The target is the SH3b domain-containing protein from Microbacterium, which may be shown here as a single domain.

Target sequence: MVPSVPDATTVDPAYQLQANLVVTAYKICTGLNGYRTKLGALPESLTVSDDGRISGPGGTLSVVLPAYMRISYVPNAPDGTAYVTVADSESGMAMSCVKSGEQGWIANN

Starting antibody Fv, with H: marking its heavy and L: its light variable domain, each numbered sequentially: VH: EVQLVESGGGLVQPGGSLRLSCAASGFTFDDYLMHWVRQAPGKGLEWVASIFPPISLISYADSVKGRFTISADTSKNTAYLQMNSLRAEDTAVYYCARDEWFKFDYWGQGTLVTVSS VL: DIQMTQSPSSLSASVGDRVTITCRASQSISSGLAWYQQKPGKAPKLLIYSASFLQSGVPSRFSGSRSGTDFTLTISSLQPEDFATYYCQQGWSNPLTFGQGTKVEIK

Backbone model:
Amino acid sequence: MVPSVPDATTVDPAYQLQANLVVTAYKICTGLNGYRTKLGALPESLTVSDDGRISGPGGTLSVVLPAYMRISYVPNAPDGTAYVTVADSESGMAMSCVKSGEQGWIANN
Amino acid sequence: EVQLVESGGGLVQPGGSLRLSCAASGFTFDDYLMHWVRQAPGKGLEWVASIFPPISLISYADSVKGRFTISADTSKNTAYLQMNSLRAEDTAVYYCARDEWFKFDYWGQGTLVTVSS
Amino acid sequence: DIQMTQSPSSLSASVGDRVTITCRASQSISSGLAWYQQKPGKAPKLLIYSASFLQSGVPSRFSGSRSGTDFTLTISSLQPEDFATYYCQQGWSNPLTFGQGTKVEIK
């Protein structure tokens, strides 16, 4: 099962997630929900500017991606799911959000 | 204009308690990691605690774990540091700072905590 | 815990000098390093973030660079207002840690 937006009470202590990774994933998930609410659809793609700002064709998510993190966005996977993954390049730790029907994005490790 | 204002510092005896406040204005408090950082007189900077209020994500330095509690009231745009079982080595200026992905871009003016008999 | 070893602990320089301050992390922190300036009685002020990015409003004479776990803050031509204490800080891993500081004094 995929939990909702990142929540410290649902984070497994054994995984030792960095605060910035969790916060970044939370902001992206929230930004995608906001984008969908304002524009009626998820963005087809995401771009990251040189200073780390994340945006879709219809506007910004109001989120900054740290230089050492990477983002992978799959809005329409073949199985009908959609997700975004934020990963720390050096440690390999990651946090992802999965689209859960009409309820929006749910964070999962 | 972004502002952070600390308050609640003062003189307290060892073993005593004190509650610091960090009032934020000019930005949406629950979009940022907030930190407490302290500086003992004539010394360097030491991180104390962090909170990301929307999901209650909290972390502490080992030197304060179990004695200090960070919290936030998002309706008041304010973070708090409850300091219990205070020791002489806790004497410092306490700053709150806003974090946007590893940069503490705004700091308050600091509030002095003195722990002495 | 990640130790940040800053050097030198102090230096004396003249206006116009090129000043270099280094900071070494005890293990990889990627580019998760910031530089701060602090003047007596004041809060720290952010200069450089993510190792090499200049904060808005900071003069271009300040620059940062990274080589592995070694980080450098450079002031290309020291000005009177630059006499201060400088700190590096890693924000990669808890506990967040600062270097011990470098005091830049007038010669």

All structures here are computed, and each verdict on binding is a prediction resting on how favourable the modelled interface looked, not on a measurement.

The first candidate carried four mutations to the starting design: H:S56R, H:F102L, L:S30P and L:S93T. It performed about the same in silico, so the starting design remained the current lead. In CDR-H3, H:F102 had packed against target N20 and Y68, and leucine kept both contacts. In CDR-L1, L:S30 had touched target Y68 and E90, whereas proline kept only E90. In CDR-L3, L:T93 gained a side-chain hydrogen bond to the backbone of target L17, but L:S28 lost its hydrogen bond to E90. H:R56, in CDR-H2, made no more of target A8 than serine had. The gains and losses may simply have offset each other.

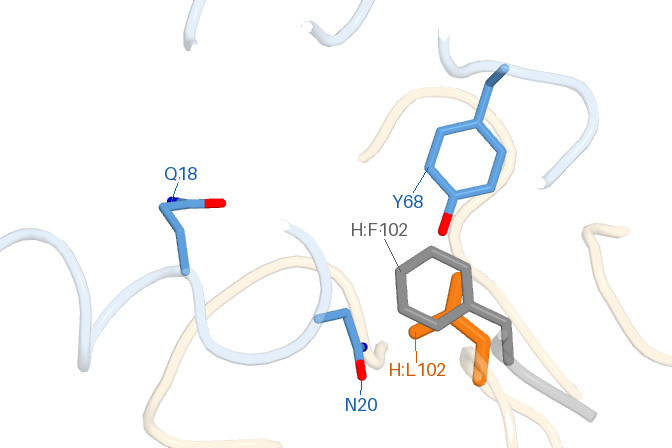
Close-up of H:F102L with target Q18, N20 and Y68 (old side chain gray, new one orange, target residues blue). Dashes in these pictures mark polar contacts in a single prediction; a bond that most other predictions lack is treated as absent in the text.

The next candidate combined H:I55L and H:L57T in CDR-H2 with L:F53L in CDR-L2. It fell far behind the current lead in silico, and the starting design was kept. H:I55 had packed on target D7 and Y26 and shared a backbone-to-backbone hydrogen bond with A8, while H:L57 had packed on A19 and V22. L:F53 had made only slight contact with D50. The new complex could not be placed with confidence, so no replacement contacts can be read. One plausible factor is that threonine, smaller and more polar than leucine, suited the greasy A19 and V22 surface less well.

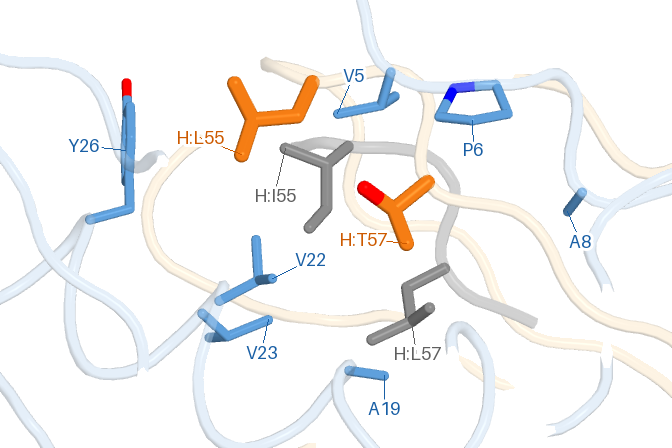
Close-up of H:I55L and H:L57T with target V5, P6, A8, A19, V22, V23 and Y26.

Another candidate brought together H:F52I, H:S56T and L:G32L. The modelled interaction became much weaker, leaving the starting design in the lead. H:F52, in CDR-H2, had packed against V23 and Y26 on a target helix. H:S56 had only grazed A8, and L:G32, in CDR-L1, had only grazed Y68. The model gave no dependable arrangement for the new side chains. Isoleucine is greasy but lacks phenylalanine's aromatic ring, which may have mattered beside Y26; the three changes were not separated.

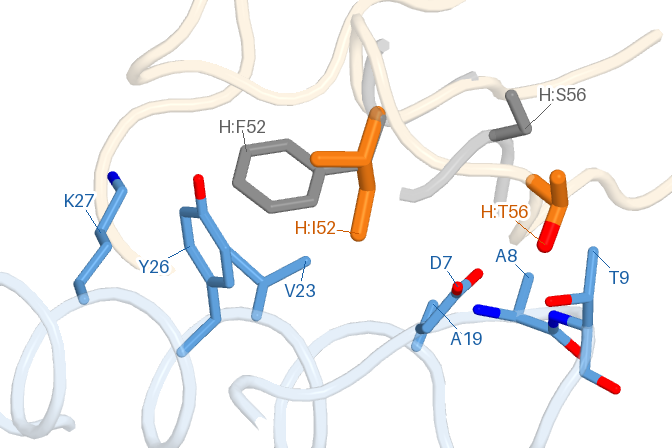
Close-up of H:F52I and H:S56T, laid onto the earlier design's pose, with target D7, A8, T9, A19, V23, Y26 and K27.

Three neighbouring CDR-H2 residues changed in the following candidate: H:F52Y, H:P54K and H:I55R. It underperformed the lead by a wide margin in silico, so the starting design stayed in place. All three original side chains had packed on target Y26, with H:F52 also meeting V23 and H:I55 also meeting D7. No reliable pose emerged for the replacements. Putting two positive charges where proline and isoleucine had made nonpolar contacts is a likely burden, although the group cannot show which mutation did the damage.

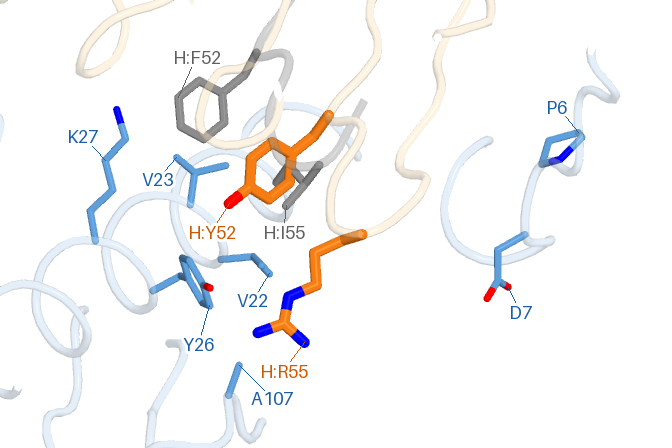
Close-up of H:I55R and H:F52Y with target P6, D7, V22, V23, Y26, K27 and A107.

Attention moved to CDR-H3 with H:D99N, H:E100R, H:W101F and H:F102Y. This candidate, too, was predicted to be far weaker than the starting design, which remained the lead. H:W101 had packed on target V64, L65 and P66, and H:F102 on N20 and Y68; H:D99 and H:E100 had made only slight contact, with N20 and V64 respectively. The altered loop was not modelled confidently against the target. Both aromatic positions stayed aromatic, so loss of aromaticity cannot explain the result, and the contacts offer no clear alternative.

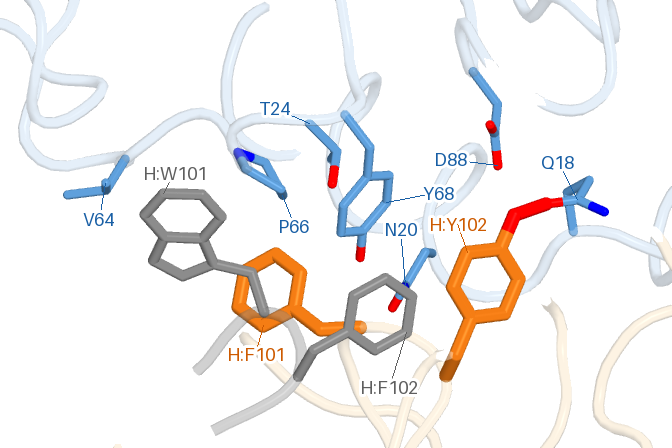
Close-up of H:W101F and H:F102Y with target Q18, N20, T24, V64, P66, Y68 and D88.

The next set paired H:L33Q in CDR-H1 with L:S31D in CDR-L1 and L:W92L and L:S93R in CDR-L3. It outperformed the starting design in silico and became the current lead. H:Q33 still packed on V23 and added a hydrogen bond to N20. L:R93 packed on Q18 and formed a salt bridge with D88, where serine had barely reached Q18. L:L92 kept contact with Y68 but gave up the tryptophan's contacts with D88 and E90 and its backbone hydrogen bond to Q18. L:D31 only brushed A67 and Y68. The whole pose shifted, and the L:R66 salt bridge with E90 disappeared. The opposite charges of arginine and D88 may have helped, but credit belongs to the group.

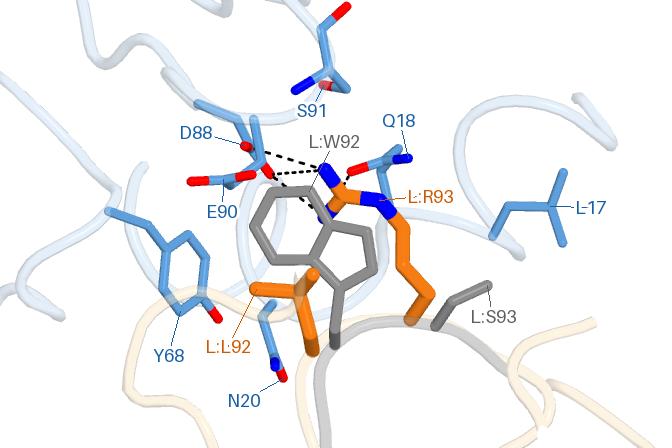
Close-up of L:W92L and L:S93R with target L17, Q18, N20, Y68, D88, E90 and S91.

On this new lead, a candidate introduced H:F52N, H:F102Y, L:S28D and L:L92F. It was much weaker in the model, and the lead did not change. H:F52 had been packing on V23, Y26 and K27, H:F102 on N20 and P66, and L:L92 on Y68, while L:S28 had a hydrogen bond to E90. None of the replacement contacts could be resolved. L:D28 would place a negative charge near the like-charged E90, and H:N52 would put a polar group where an aromatic ring had packed; either could have contributed.

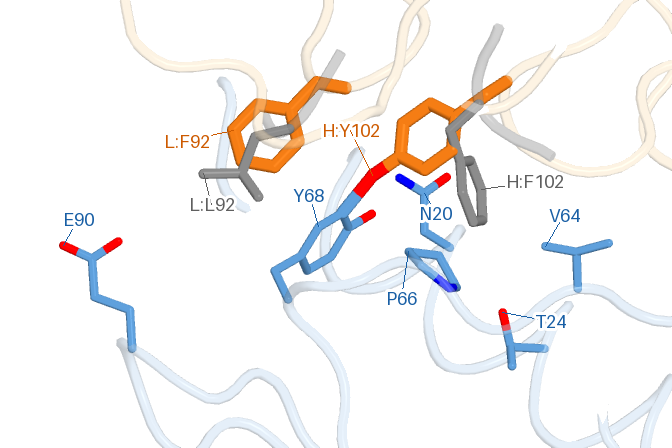
Close-up of H:F102Y and L:L92F with target N20, T24, V64, P66, Y68 and E90.

Next came H:Q33E, H:I55Y and L:R93G. Again the candidate greatly underperformed in silico, and the lead was retained. H:Q33 had hydrogen-bonded to N20 and packed on V23, and H:I55 had packed on V5 and Y26. L:R93 had packed on Q18 and bridged to D88. With no trustworthy pose, the fate of each site is unknown. Glycine, however, has no side chain with which to replace arginine's charged contact, which offers one possible reason for the decline.

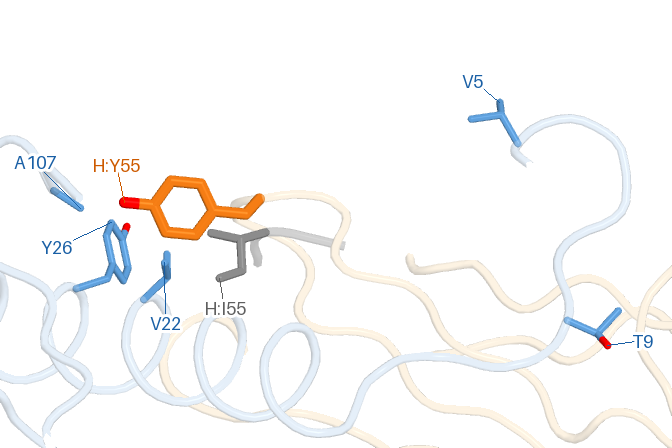
Close-up of H:I55Y with target V5, T9, V22, Y26 and A107.

H:F52N was then tested again, this time beside L:L92K and L:R93V. The modelled interaction was far weaker than the lead's, so nothing was carried forward. The mutations replaced the H:F52 packing on V23, Y26 and K27, the L:L92 packing on Y68, and the L:R93 contacts with Q18 and D88. The computed placement was too uncertain to show what took their place. Valine cannot form arginine's salt bridge, and asparagine is a poor substitute for a large aromatic side chain; these are reasonable inferences, not isolated effects.

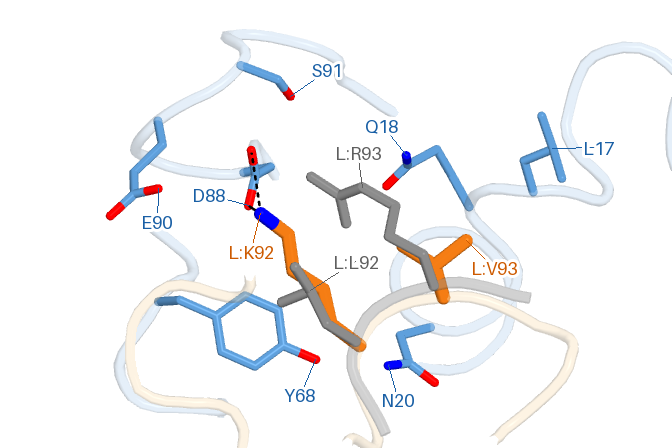
Close-up of L:L92K and L:R93V with target L17, Q18, N20, Y68, D88, E90 and S91.

A single mutation followed, H:S56N in CDR-H2. It left the predicted interaction about unchanged, and the lead stayed as it was. Neither serine nor asparagine made a steady contact with the target. Elsewhere, H:W101 exchanged packing on L65 for packing on K27. The simplest reading is that this position lay too far from the target for a modest polar swap to matter.

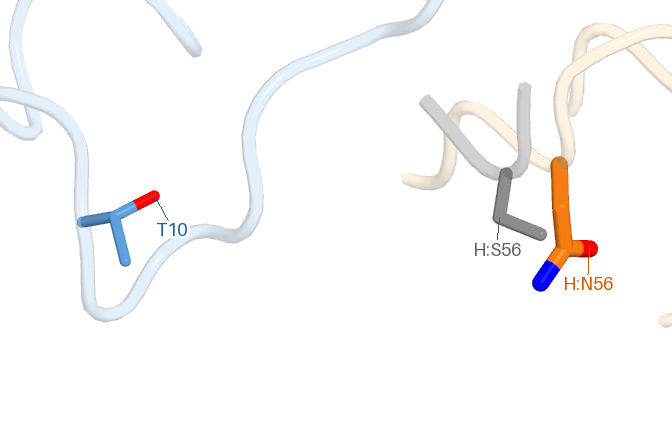
Close-up of H:S56N with target T10.

L:S30H was also tried alone. This CDR-L1 mutation underperformed the lead in silico and was not kept. Histidine preserved the packing on Y68 and E90 and even gained a hydrogen bond to E90. Yet L:S28 lost its own hydrogen bond to E90, and H:W101 lost both its side-chain hydrogen bond to the V64 backbone and its packing on L65. The local gain may have been outweighed by these losses elsewhere.

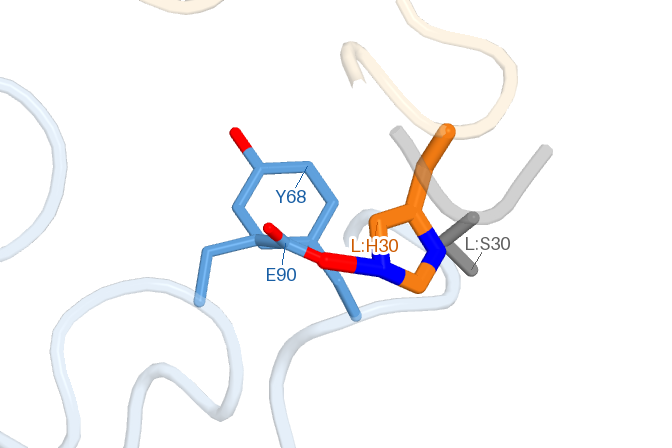
Close-up of L:S30H with target Y68 and E90.

H:F102L returned, now by itself. In this setting the modelled interaction was weaker, and phenylalanine was retained. Leucine packed on P66 and Y68, whereas phenylalanine had packed on N20 and P66; the salt bridge between L:R93 and D88 was also lost. Leucine's smaller, non-aromatic side chain may have filled this site less well. Its earlier near-neutral showing came with three other mutations in a different pose, so the two results need not conflict.

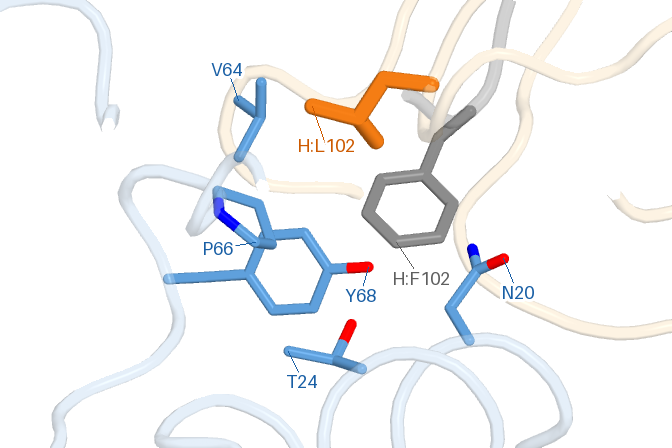
Close-up of H:F102L with target N20, T24, V64, P66 and Y68.

Another single mutation, L:G91H, changed CDR-L3. It outperformed its predecessor in silico and became the current lead. Glycine had offered only a backbone hydrogen bond to N20; histidine kept that bond and added one from its side chain to the same residue. H:S59 also gained a side-chain hydrogen bond to the Q16 backbone, while H:W101 changed partners, losing its bond to V64 and its contact with L65 but packing on K27 and V63. Because L:G91H was alone, the predicted gain can be assigned to it, probably through the added polar contact with N20.

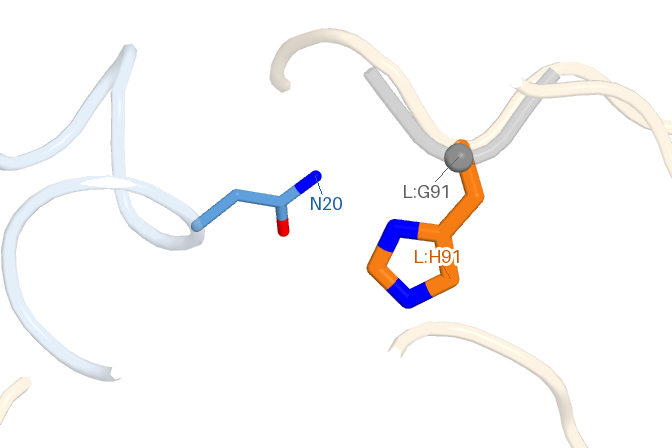
Close-up of L:G91H with target N20.

The next candidate combined H:I58Y, H:F102Q, L:H91T and L:N94F. It fell far short of the lead in silico, and L:H91 stayed. L:H91 had made its two hydrogen bonds to N20. L:N94 had used its side chain to bond to the Q16 backbone, shared a backbone-to-backbone bond with L17 and packed on L17. H:F102 had packed on N20 and P66, while H:I58 barely met Q16. The new pose was not dependable. Phenylalanine cannot supply asparagine's side-chain hydrogen bond, a plausible but unisolated cost.

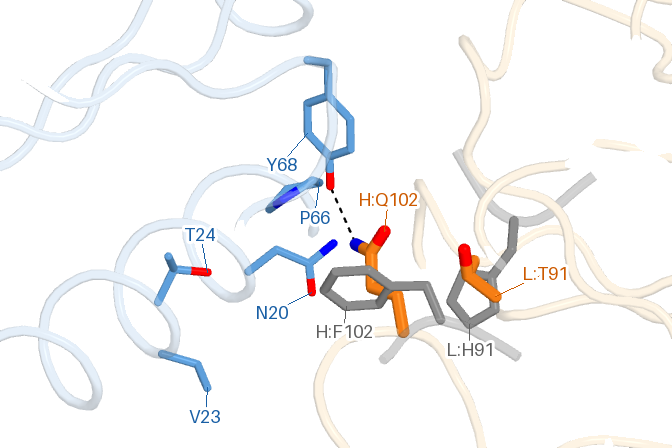
Close-up of H:F102Q and L:H91T with target N20, V23, T24, P66 and Y68.

L:S30H then reappeared with H:D30S and H:W101S. This combination outperformed the lead in silico and replaced it. L:H30 packed on A67, Y68 and E90, one partner more than serine had. H:S101 barely touched V64, having replaced a tryptophan that had packed on K27, V63 and V64. Meanwhile, H:F52 regained K27 and H:F102 added V23. H:D30 had no steady target contact before or after its change. Removing the bulky tryptophan may have let its neighbours settle better, but the three mutations were never separated.

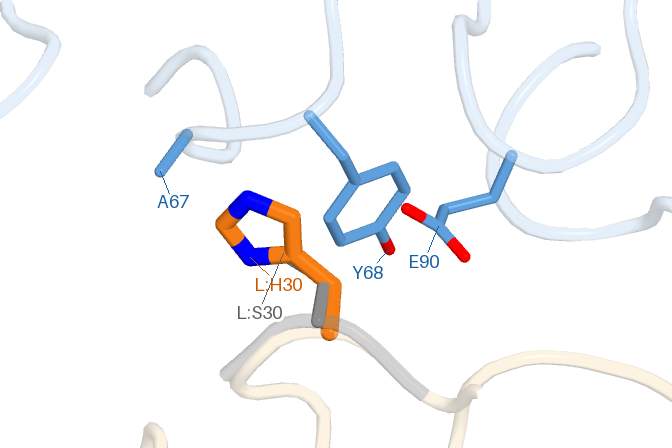
Close-up of L:S30H with target A67, Y68 and E90.

H:S56P, H:I58W and H:F102M were tested together on this lead. The candidate was predicted to bind less well, so none was adopted. H:M102 kept contact with N20 and P66 but lost V23. H:W58 only grazed A8 and Q16 despite its size, H:P56 had no steady contact, and H:S59 lost its hydrogen bond to the Q16 backbone. The missing V23 and Q16 contacts fit the weaker result, though they do not identify the mutation responsible.

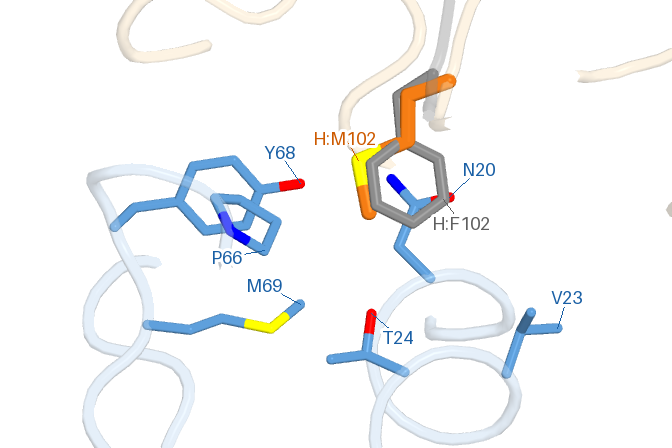
Close-up of H:F102M with target N20, V23, T24, P66, Y68 and M69.

A further candidate carried H:Q33E, H:I55K, L:H30D and L:L92W. It was far weaker in silico, and the lead held. H:Q33 had packed on V23, H:I55 on Y26, and L:H30 on A67, Y68 and E90; L:L92 had packed on Y68 and E90 and made a backbone hydrogen bond to N20. No replacement pose was reliable. L:D30 would bring negative charge towards E90, a likely source of repulsion, but the other three mutations may also have contributed.

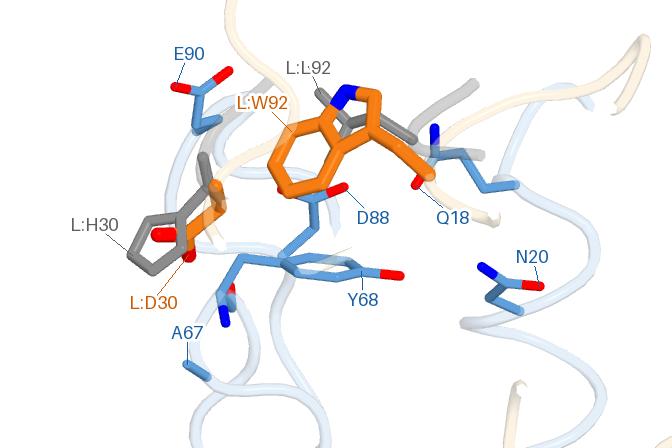
Close-up of L:L92W and L:H30D with target Q18, N20, A67, Y68, D88 and E90.

The overall best was therefore the candidate that introduced H:D30S, H:W101S and L:S30H, which is predicted to be far stronger than the starting design: VH: EVQLVESGGGLVQPGGSLRLSCAASGFTFSDYQMHWVRQAPGKGLEWVASIFPPISLISYADSVKGRFTISADTSKNTAYLQMNSLRAEDTAVYYCARDESFKFDYWGQGTLVTVSS VL: DIQMTQSPSSLSASVGDRVTITCRASQSIHDGLAWYQQKPGKAPKLLIYSASFLQSGVPSRFSGSRSGTDFTLTISSLQPEDFATYYCQQHLRNPLTFGQGTKVEIK

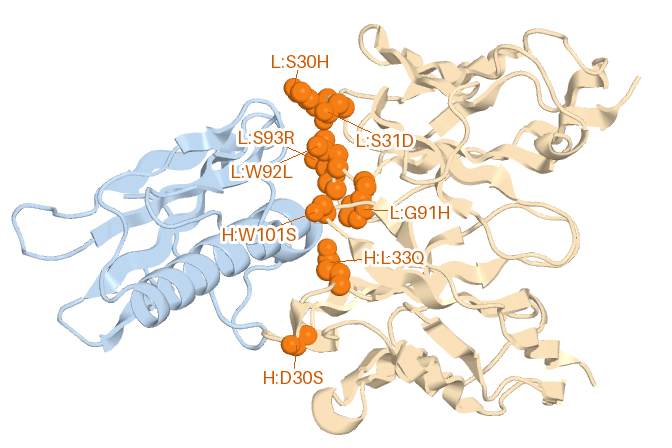
The whole final complex, with the target pale blue, the binder pale orange and the side chains that differ from the start shown as orange spheres.

The predictions favor a binder that lays a greasy CDR-H2 surface along the target helix containing A19, V22, V23 and Y26. H:F52, H:P54, H:I55 and H:L57 provide it, and every candidate that changed any of them did far worse, although always alongside other mutations. Charged or small polar replacements there are poor bets. H:F102 should remain phenylalanine: leucine alone weakened the later lead, while tyrosine, glutamine and methionine appeared only in weaker groups.

Around N20, the clearest lesson is L:H91, whose side chain adds a polar contact and which improved the prediction on its own. L:N94 serves Q16 and L17 and is best kept polar. At L:92, leucine belonged to an improved group, whereas phenylalanine, lysine and tryptophan came with large losses. Arginine at L:93 can pair with D88 and is worth keeping, though its own effect was not isolated. Near E90, added negative charge at L:28 or L:30 is best avoided. Histidine at L:30 depends on its surroundings, being unfavorable alone but part of the best combination. H:56 offers little: asparagine changed almost nothing, and no mutation there joined a lead.